An antibody Fv against cysteine dioxygenase

The starting design was an antibody Fv directed at cysteine dioxygenase from Alteromonadales, and it sat on the target mainly through its light chain. All structures and effects on binding described here were computed by a predictive model, not measured at the bench.

Target sequence: MKNTLDDVINDIQKHWRGLDSYTVEHTRTQLQKLTHTSVQEPWLARLFAEKPQSQELHRDAKHGFILLAHFEKKGLYRAPHNHGAGWVFYALHSGEMRVTTYKQITSPDGDTTLVSRGANVIQPSNVTTYLPGDIHDTECLSDWVLMFRLTSCDFQAEKQSGRLIQFKDHTRKGLS

Starting design: VH: QITLKESGPTLVKPTQTLTLTCTVSGFSLTEFGVHWIRQPPGKALEWLGVIYKKGSKVYNAAFMSRLTITKDNSKNQVVLTMNNMDPVDTATYYCARVLKYSDYLEYWGQGTLVTVSS VL: DIQMTQSPSSLSASVGDRVTITCKASQDIEFNLAWYQQKPGKAPKLLIYDTKDRETGVPDRFSGSGYGTDFTFTISSLQPEDIATYFCQQANAPPVTFGQGTKLEIK

Predicted starting complex, target first:
């Protein structure tokens, strides 16, 4: 029985070298294979049946990367954030998401603001990568989204250390 | 030892302005934000707003038109001002300091009951 | 605003019982949830933050779990001193919002 999930995980484990162009490009290519997976594979059929808001698919003991699946509903907005010292891949299997990217700008007076770099709509088969220092939001545009997320480390730990910053006071709706 | 203490009048007449002061000790207002929360007798907690360590403020939209939060870092004081008080504003008012890098309320003042009546 | 709905609104249990309280968010808040204990006439006390992490000094009989919209708070073996109202709080987005509370009584 074909198991694209196990094949992708094994390949990423074998070629993981940390943050460099080789690992990033290789991992993107492997995650794209997950976005083409058919519900004929039992692991994906289970995800569609259960529609978990978050499901850990793999936690790599050696390299520390984590692969998750997320079902999100229309209108879910996640405010701009960075990833601390980590990096992340978003691989969209189904649905559509809008992502706006930002740059944090510090004025001569010491004030900081987020300046939008523009928005893109992420389609199925797209895999996007955000490196340390990148800031982005997300919004689910379709009735639902299935997204695979691979993180280089545990982002909850990054938040608790203060390295991962959520810009909760910055919203497209004006409240912060 | 980290402490917060609310002070101000306990009785206010309708239409008057409430001013409460939160005096903090054991931490710097340049390092932590301070939230204001109230609890009407027998009811759920209601968040009023926050002043962050750098001085930016976020107010609950339900109170925004009559609510002001300010601070004086050197005096270790955060001040809540609420205009046009009404009997429905009768509540225990709390100030609270966050758990570092979060909006969870780790340290609370003992609270002060403010009664709004003629 | 993100609404937080707790269940049940009140609960009566015996010393030693396992107690479970649930909290539902009106939208996905990831793990950005805390649990508080409030005894009559006292300020709330933070017990659990980031869904599952215990605040310093909180006994290990208190635990939390969940992600997204559905969260659970558990007291594994109820003690007499646990008589209080318990409530959740989301920290995902302003305004900060609280559940309506669950009043816990001992039989």

Binder residues are marked HC (heavy chain) or LC (light chain) and are numbered sequentially along each chain, not by an antibody scheme.

In CDR-L1, LC D28 and E30 formed salt bridges with R78 on a target strand. The framework residues LC Y67 and T69 rested against the target loop carrying Q53 and S54. A helical stretch of the target presented Q156 to LC F31, K159 to LC N32 and D50, and Q160 to LC D50 and D53. In CDR-L3, LC A91 and P94 met the target loop residue K168. The heavy chain contributed HC Y101, which lay against target S161 and G162.

1. LC D28A/D50Q ranked far worse than the starting design, which remained the running best. LC D28 had leaned on target L76 and paired with R78, while LC D50 had paired with target K159 and hydrogen-bonded to Q160. The model could not place the mutant with confidence. Each mutation removed a negative charge facing a basic residue, a plausible cause, although this design could not apportion the loss between them.

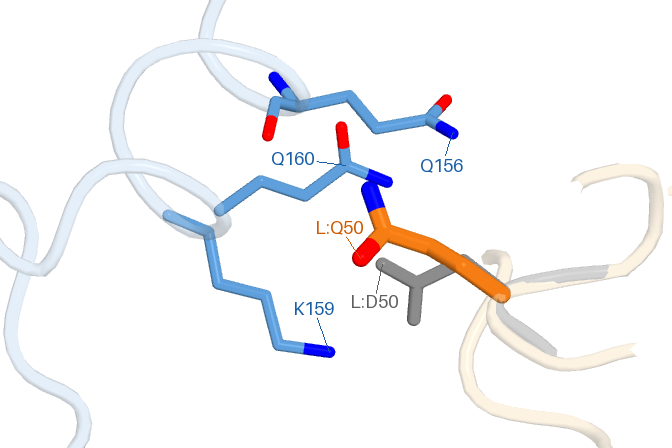
LC D50Q laid onto the earlier pose near target Q156, K159 and Q160, with the old side chain in gray, the new one in orange and target residues in blue. Only one of the repeated predictions is pictured each time, with dashes for its possible hydrogen bonds; the text follows the consensus of the predictions, so the two can differ.

2. LC K52Y was computed to be strongly unfavorable relative to the running best. This CDR-L2 lysine had made no consistent contact with the target, and the tyrosine variant had no reliable binding mode. The contacts did not explain the result.

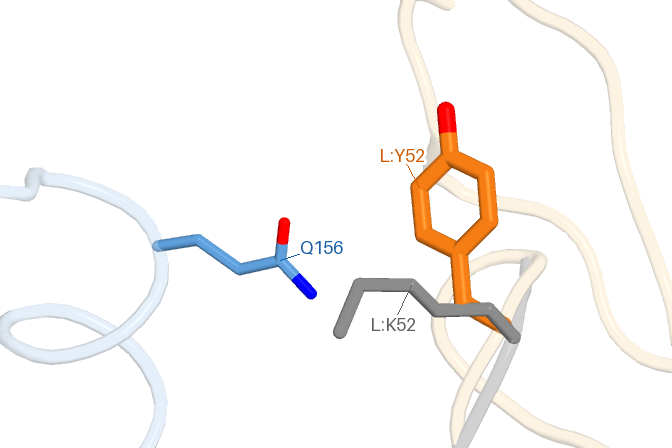
LC K52Y laid onto the earlier pose, with target Q156.

3. With LC F31K, the design was much less likely to bind, by the model. The phenylalanine in CDR-L1 had rested against Q156 on the target helix, and no dependable placement emerged without it. Lysine gave up a flat packing surface and probably brought a positive charge close to target K159. Either could have contributed.

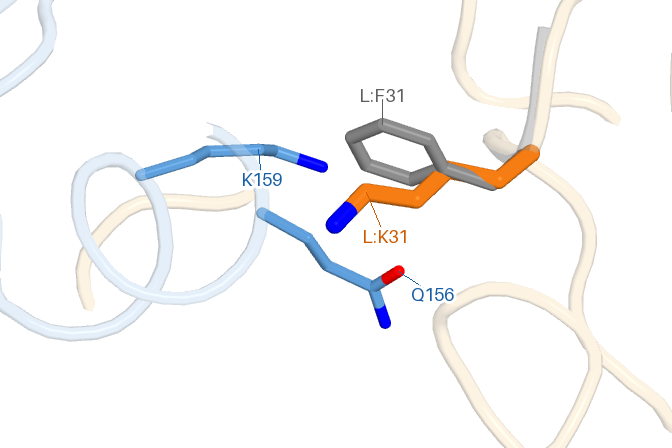
LC F31K superimposed on the earlier pose beside target Q156 and K159.

4. HC D103S/LC F31Y underperformed the running best by a wide margin in silico. HC D103, in CDR-H3, had only grazed target K168, and LC F31 had lain against target Q156. The mutant's position on the target was uncertain. Serine removed a negative charge near a lysine, while tyrosine added a hydroxyl that may have fitted poorly against the helix. Neither effect was isolated.

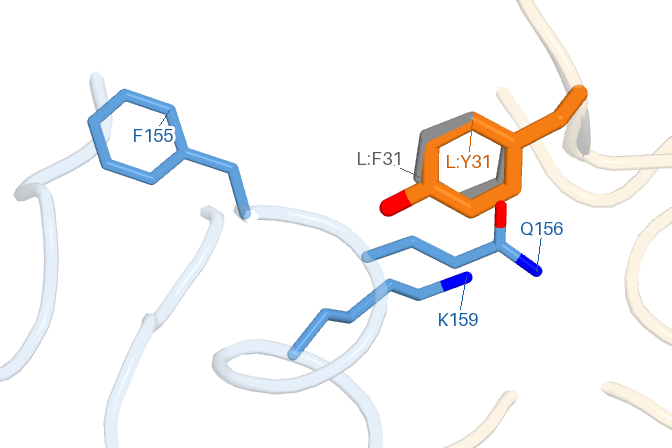
LC F31Y laid onto the earlier pose, with target F155, Q156 and K159.

5. LC D28W ranked far below the running best. The aspartate had combined packing against target L76 with a salt bridge to R78, whereas the tryptophan variant gave no trustworthy interface. An indole offers more surface to a leucine but cannot balance an arginine's charge, and its bulk may also have been hard to accommodate.

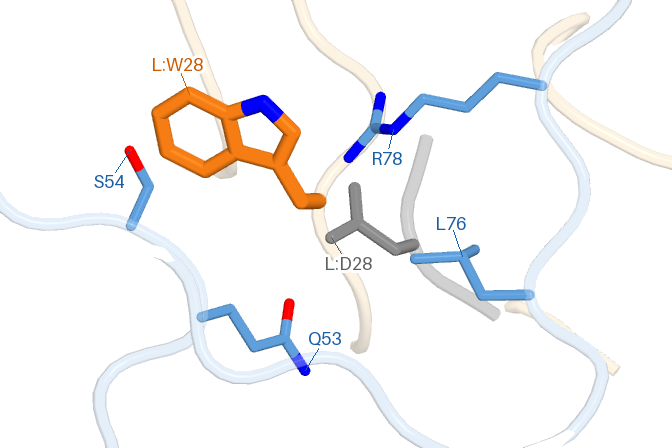
LC D28W with target Q53, S54, L76 and R78.

6. The model found LC D28E much less likely to bind than the running best. Glutamate kept the charge that had paired with target R78 and added just one methylene, yet the complex could no longer be confidently placed. Taken with the alanine and tryptophan variants, this suggested that the site beside target L76 and R78 suited the short reach of aspartate, and that charge alone was not enough.

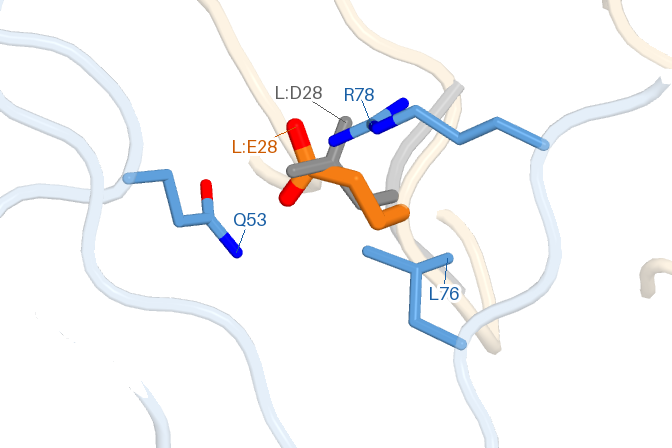
LC D28E superimposed on the earlier pose near target Q53, L76 and R78.

7. LC F31Y/Y49F was computed to be highly unfavorable. Beforehand, LC F31 had contacted target Q156 and the framework residue LC Y49 had brushed target Q160. Afterward, no contacts could be assigned reliably. One ring gained a hydroxyl and the other lost one. Both designs containing LC F31Y fared badly, which cast suspicion on it, but it was never tested alone.

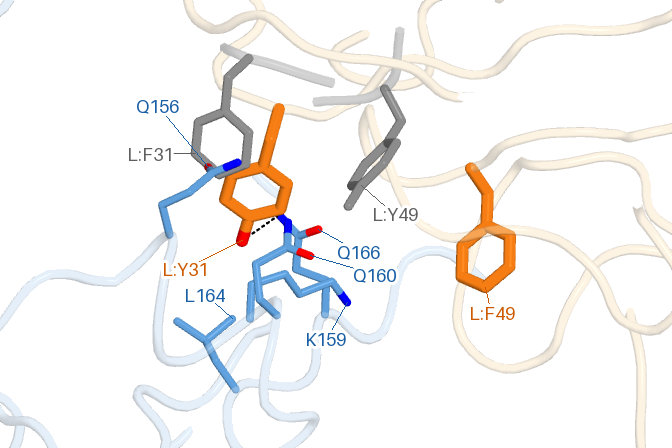
LC F31Y/Y49F with target Q156, K159, Q160, L164 and Q166.

8. LC N92Q underperformed sharply in silico, leaving the starting design as the running best. The CDR-L3 asparagine had made only marginal contact with target K168, and the glutamine variant lacked a well-defined placement. The longer amide might have disturbed the loop, but the contacts offered no clear reason for so large a drop.

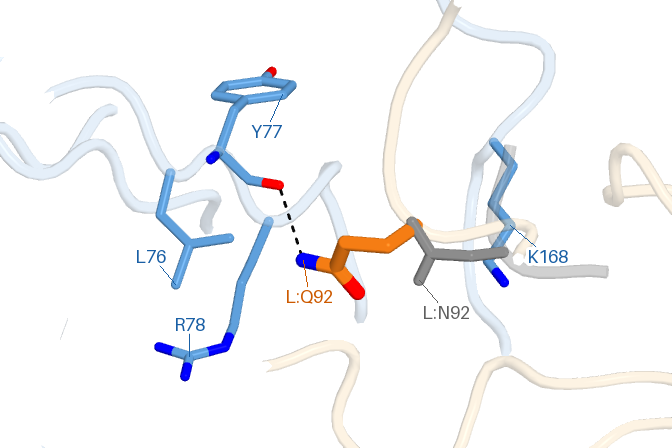
LC N92Q with target L76, Y77, R78 and K168.

9. LC D53S ranked better than the starting design and became the running best. Serine at this CDR-L2 position hydrogen-bonded to target Q160, as aspartate had. Elsewhere, LC D50 gained a backbone hydrogen bond with target Q156, and LC Y67 came to rest against target H70. A neutral glutamine needs no charged partner, so a smaller side chain may have served the same purpose while letting the light chain settle closer.

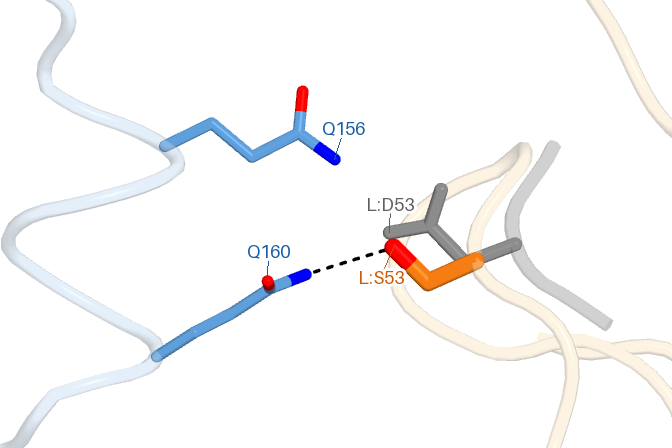
LC D53S with target Q156 and Q160.

10. Adding HC S56E made the design far less likely to bind, by the model, and the mutation was not kept. The CDR-H2 serine had had no regular partner. Glutamate lay against target T171 without forming a salt bridge, and the binder shifted. HC Y52 now contacted target D169, HC K53 formed a salt bridge with that same aspartate, and HC Y101 moved from target S161 and G162 to I165. A salt bridge between HC D103 and target K168, present in the running best, was lost. The new contacts apparently did not make up for those they displaced.

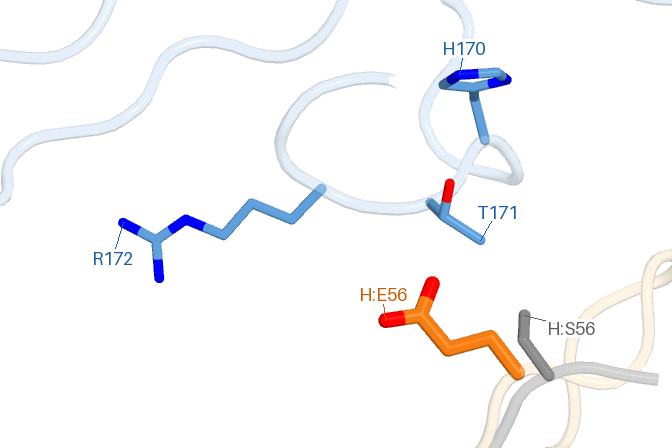
HC S56E, with the old binder laid onto the new pose, near target H170, T171 and R172.

11. HC Y52K outperformed the running best in silico and was carried forward with LC D53S. The tyrosine in CDR-H2 had made no lasting contact, whereas lysine formed a salt bridge with target D169. Its long, positively charged side chain probably helped by giving this acidic loop residue a partner without costing established contacts.

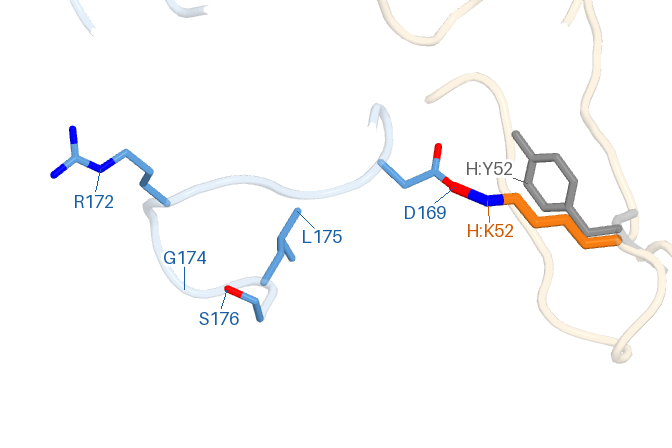
HC Y52K with target D169, R172, G174, L175 and S176.

12. HC K54S/LC N32R ranked far worse than the running best and was dropped. In the running best, HC K54 in CDR-H2 had skimmed target G110, and LC N32 in CDR-L1 had only lightly contacted target K159, Q166 and K168. The mutant could not be positioned with any certainty. A bulky arginine near those lysines could have caused repulsion or crowding, though a contribution from the HC mutation could not be excluded.

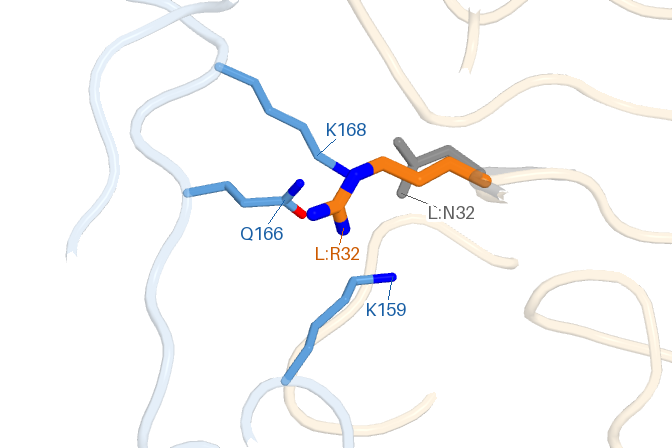
LC N32R laid onto the earlier pose, with target K159, Q166 and K168.

13. LC E30Q was computed to be very unfavorable, so the running best stood. Glutamine in CDR-L1 still lay against target R78, but a hydrogen bond replaced the salt bridge, and LC P94 lost its contact with target K168. Because glutamine and glutamate are nearly the same size, the comparison pointed to the negative charge as the important feature here.

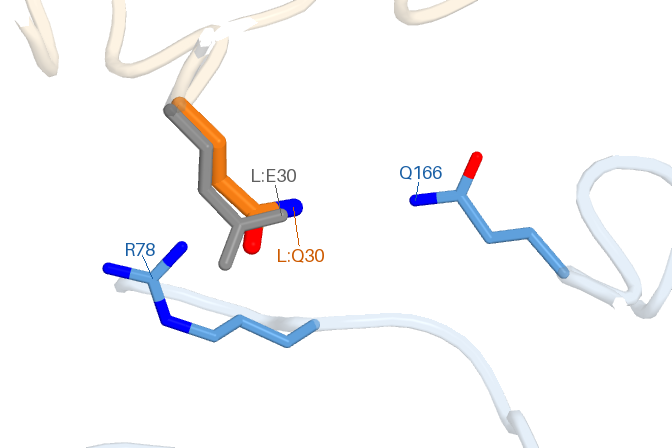
LC E30Q with target R78 and Q166.

14. LC A91E/P94Y ranked better and became the running best. In CDR-L3, LC E91 kept the backbone hydrogen bond that alanine had made with target K168 and added salt bridges to K159 and K168. LC Y94 lay across target K168 and D169, where proline had reached only K168. HC Y104 also gained a hydrogen bond to target K159. A carboxylate between the lysines and a broader ring against the loop were both plausible benefits, but their shares could not be separated.

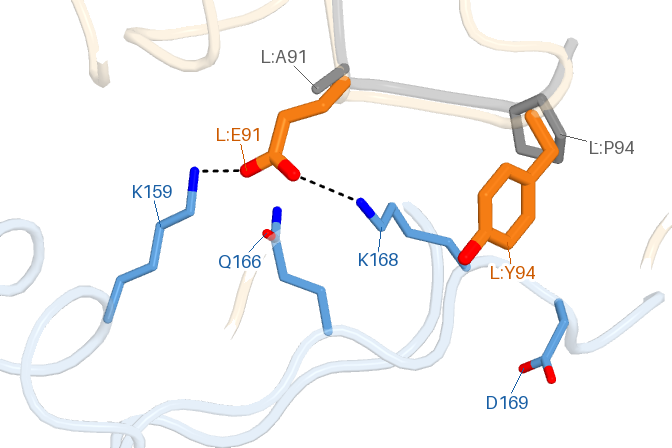
LC A91E/P94Y with target K159, Q166, K168 and D169.

Design 14 was the best of the series. It carried HC Y52K and LC D53S/A91E/P94Y, ranked far better than the start, and had a confidently predicted interface.

Final design: VH: QITLKESGPTLVKPTQTLTLTCTVSGFSLTEFGVHWIRQPPGKALEWLGVIKKKGSKVYNAAFMSRLTITKDNSKNQVVLTMNNMDPVDTATYYCARVLKYSDYLEYWGQGTLVTVSS VL: DIQMTQSPSSLSASVGDRVTITCKASQDIEFNLAWYQQKPGKAPKLLIYDTKSRETGVPDRFSGSGYGTDFTFTISSLQPEDIATYFCQQENAYPVTFGQGTKLEIK

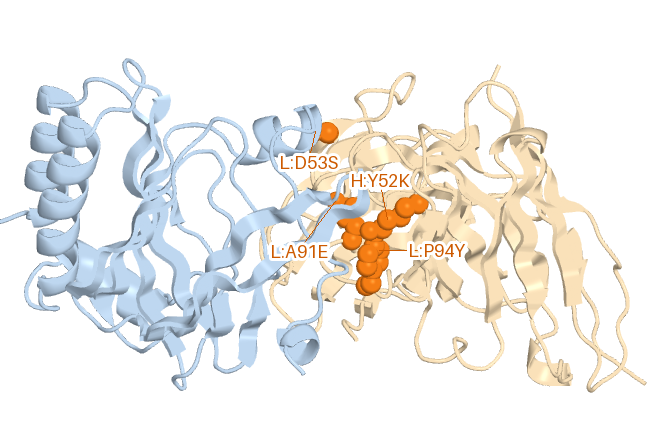
The whole final complex, with the target in pale blue, the binder in pale orange and the side chains that differ from the start as orange spheres.

The predictions favored a binder that met this target's charged residues with opposite charges at the right reach. Target R78 was best served by aspartate at LC 28 and glutamate at LC 30. Target K159 and K168 were paired with acids at LC 50, LC 91 and HC 103, although those positions were only varied alongside others. Target D169 favored lysine at HC 52, and the neutral target Q160 favored a small, uncharged hydrogen-bonding partner at LC 53.

Aromatic rings supplied much of the surrounding packing: LC F31 against the target helix, LC Y67 against target Q53, S54 and H70, LC Y94 against target K168 and D169, and HC Y101 against target S161 and G162. The predictions disfavored lengthening or enlarging LC D28, neutralizing LC E30, placing glutamate at HC 56, and putting a basic residue at LC 31 or, less certainly, LC 32. They also favored leaving LC K52 and N92 alone, since having little contact with the target did not make a position safe to change.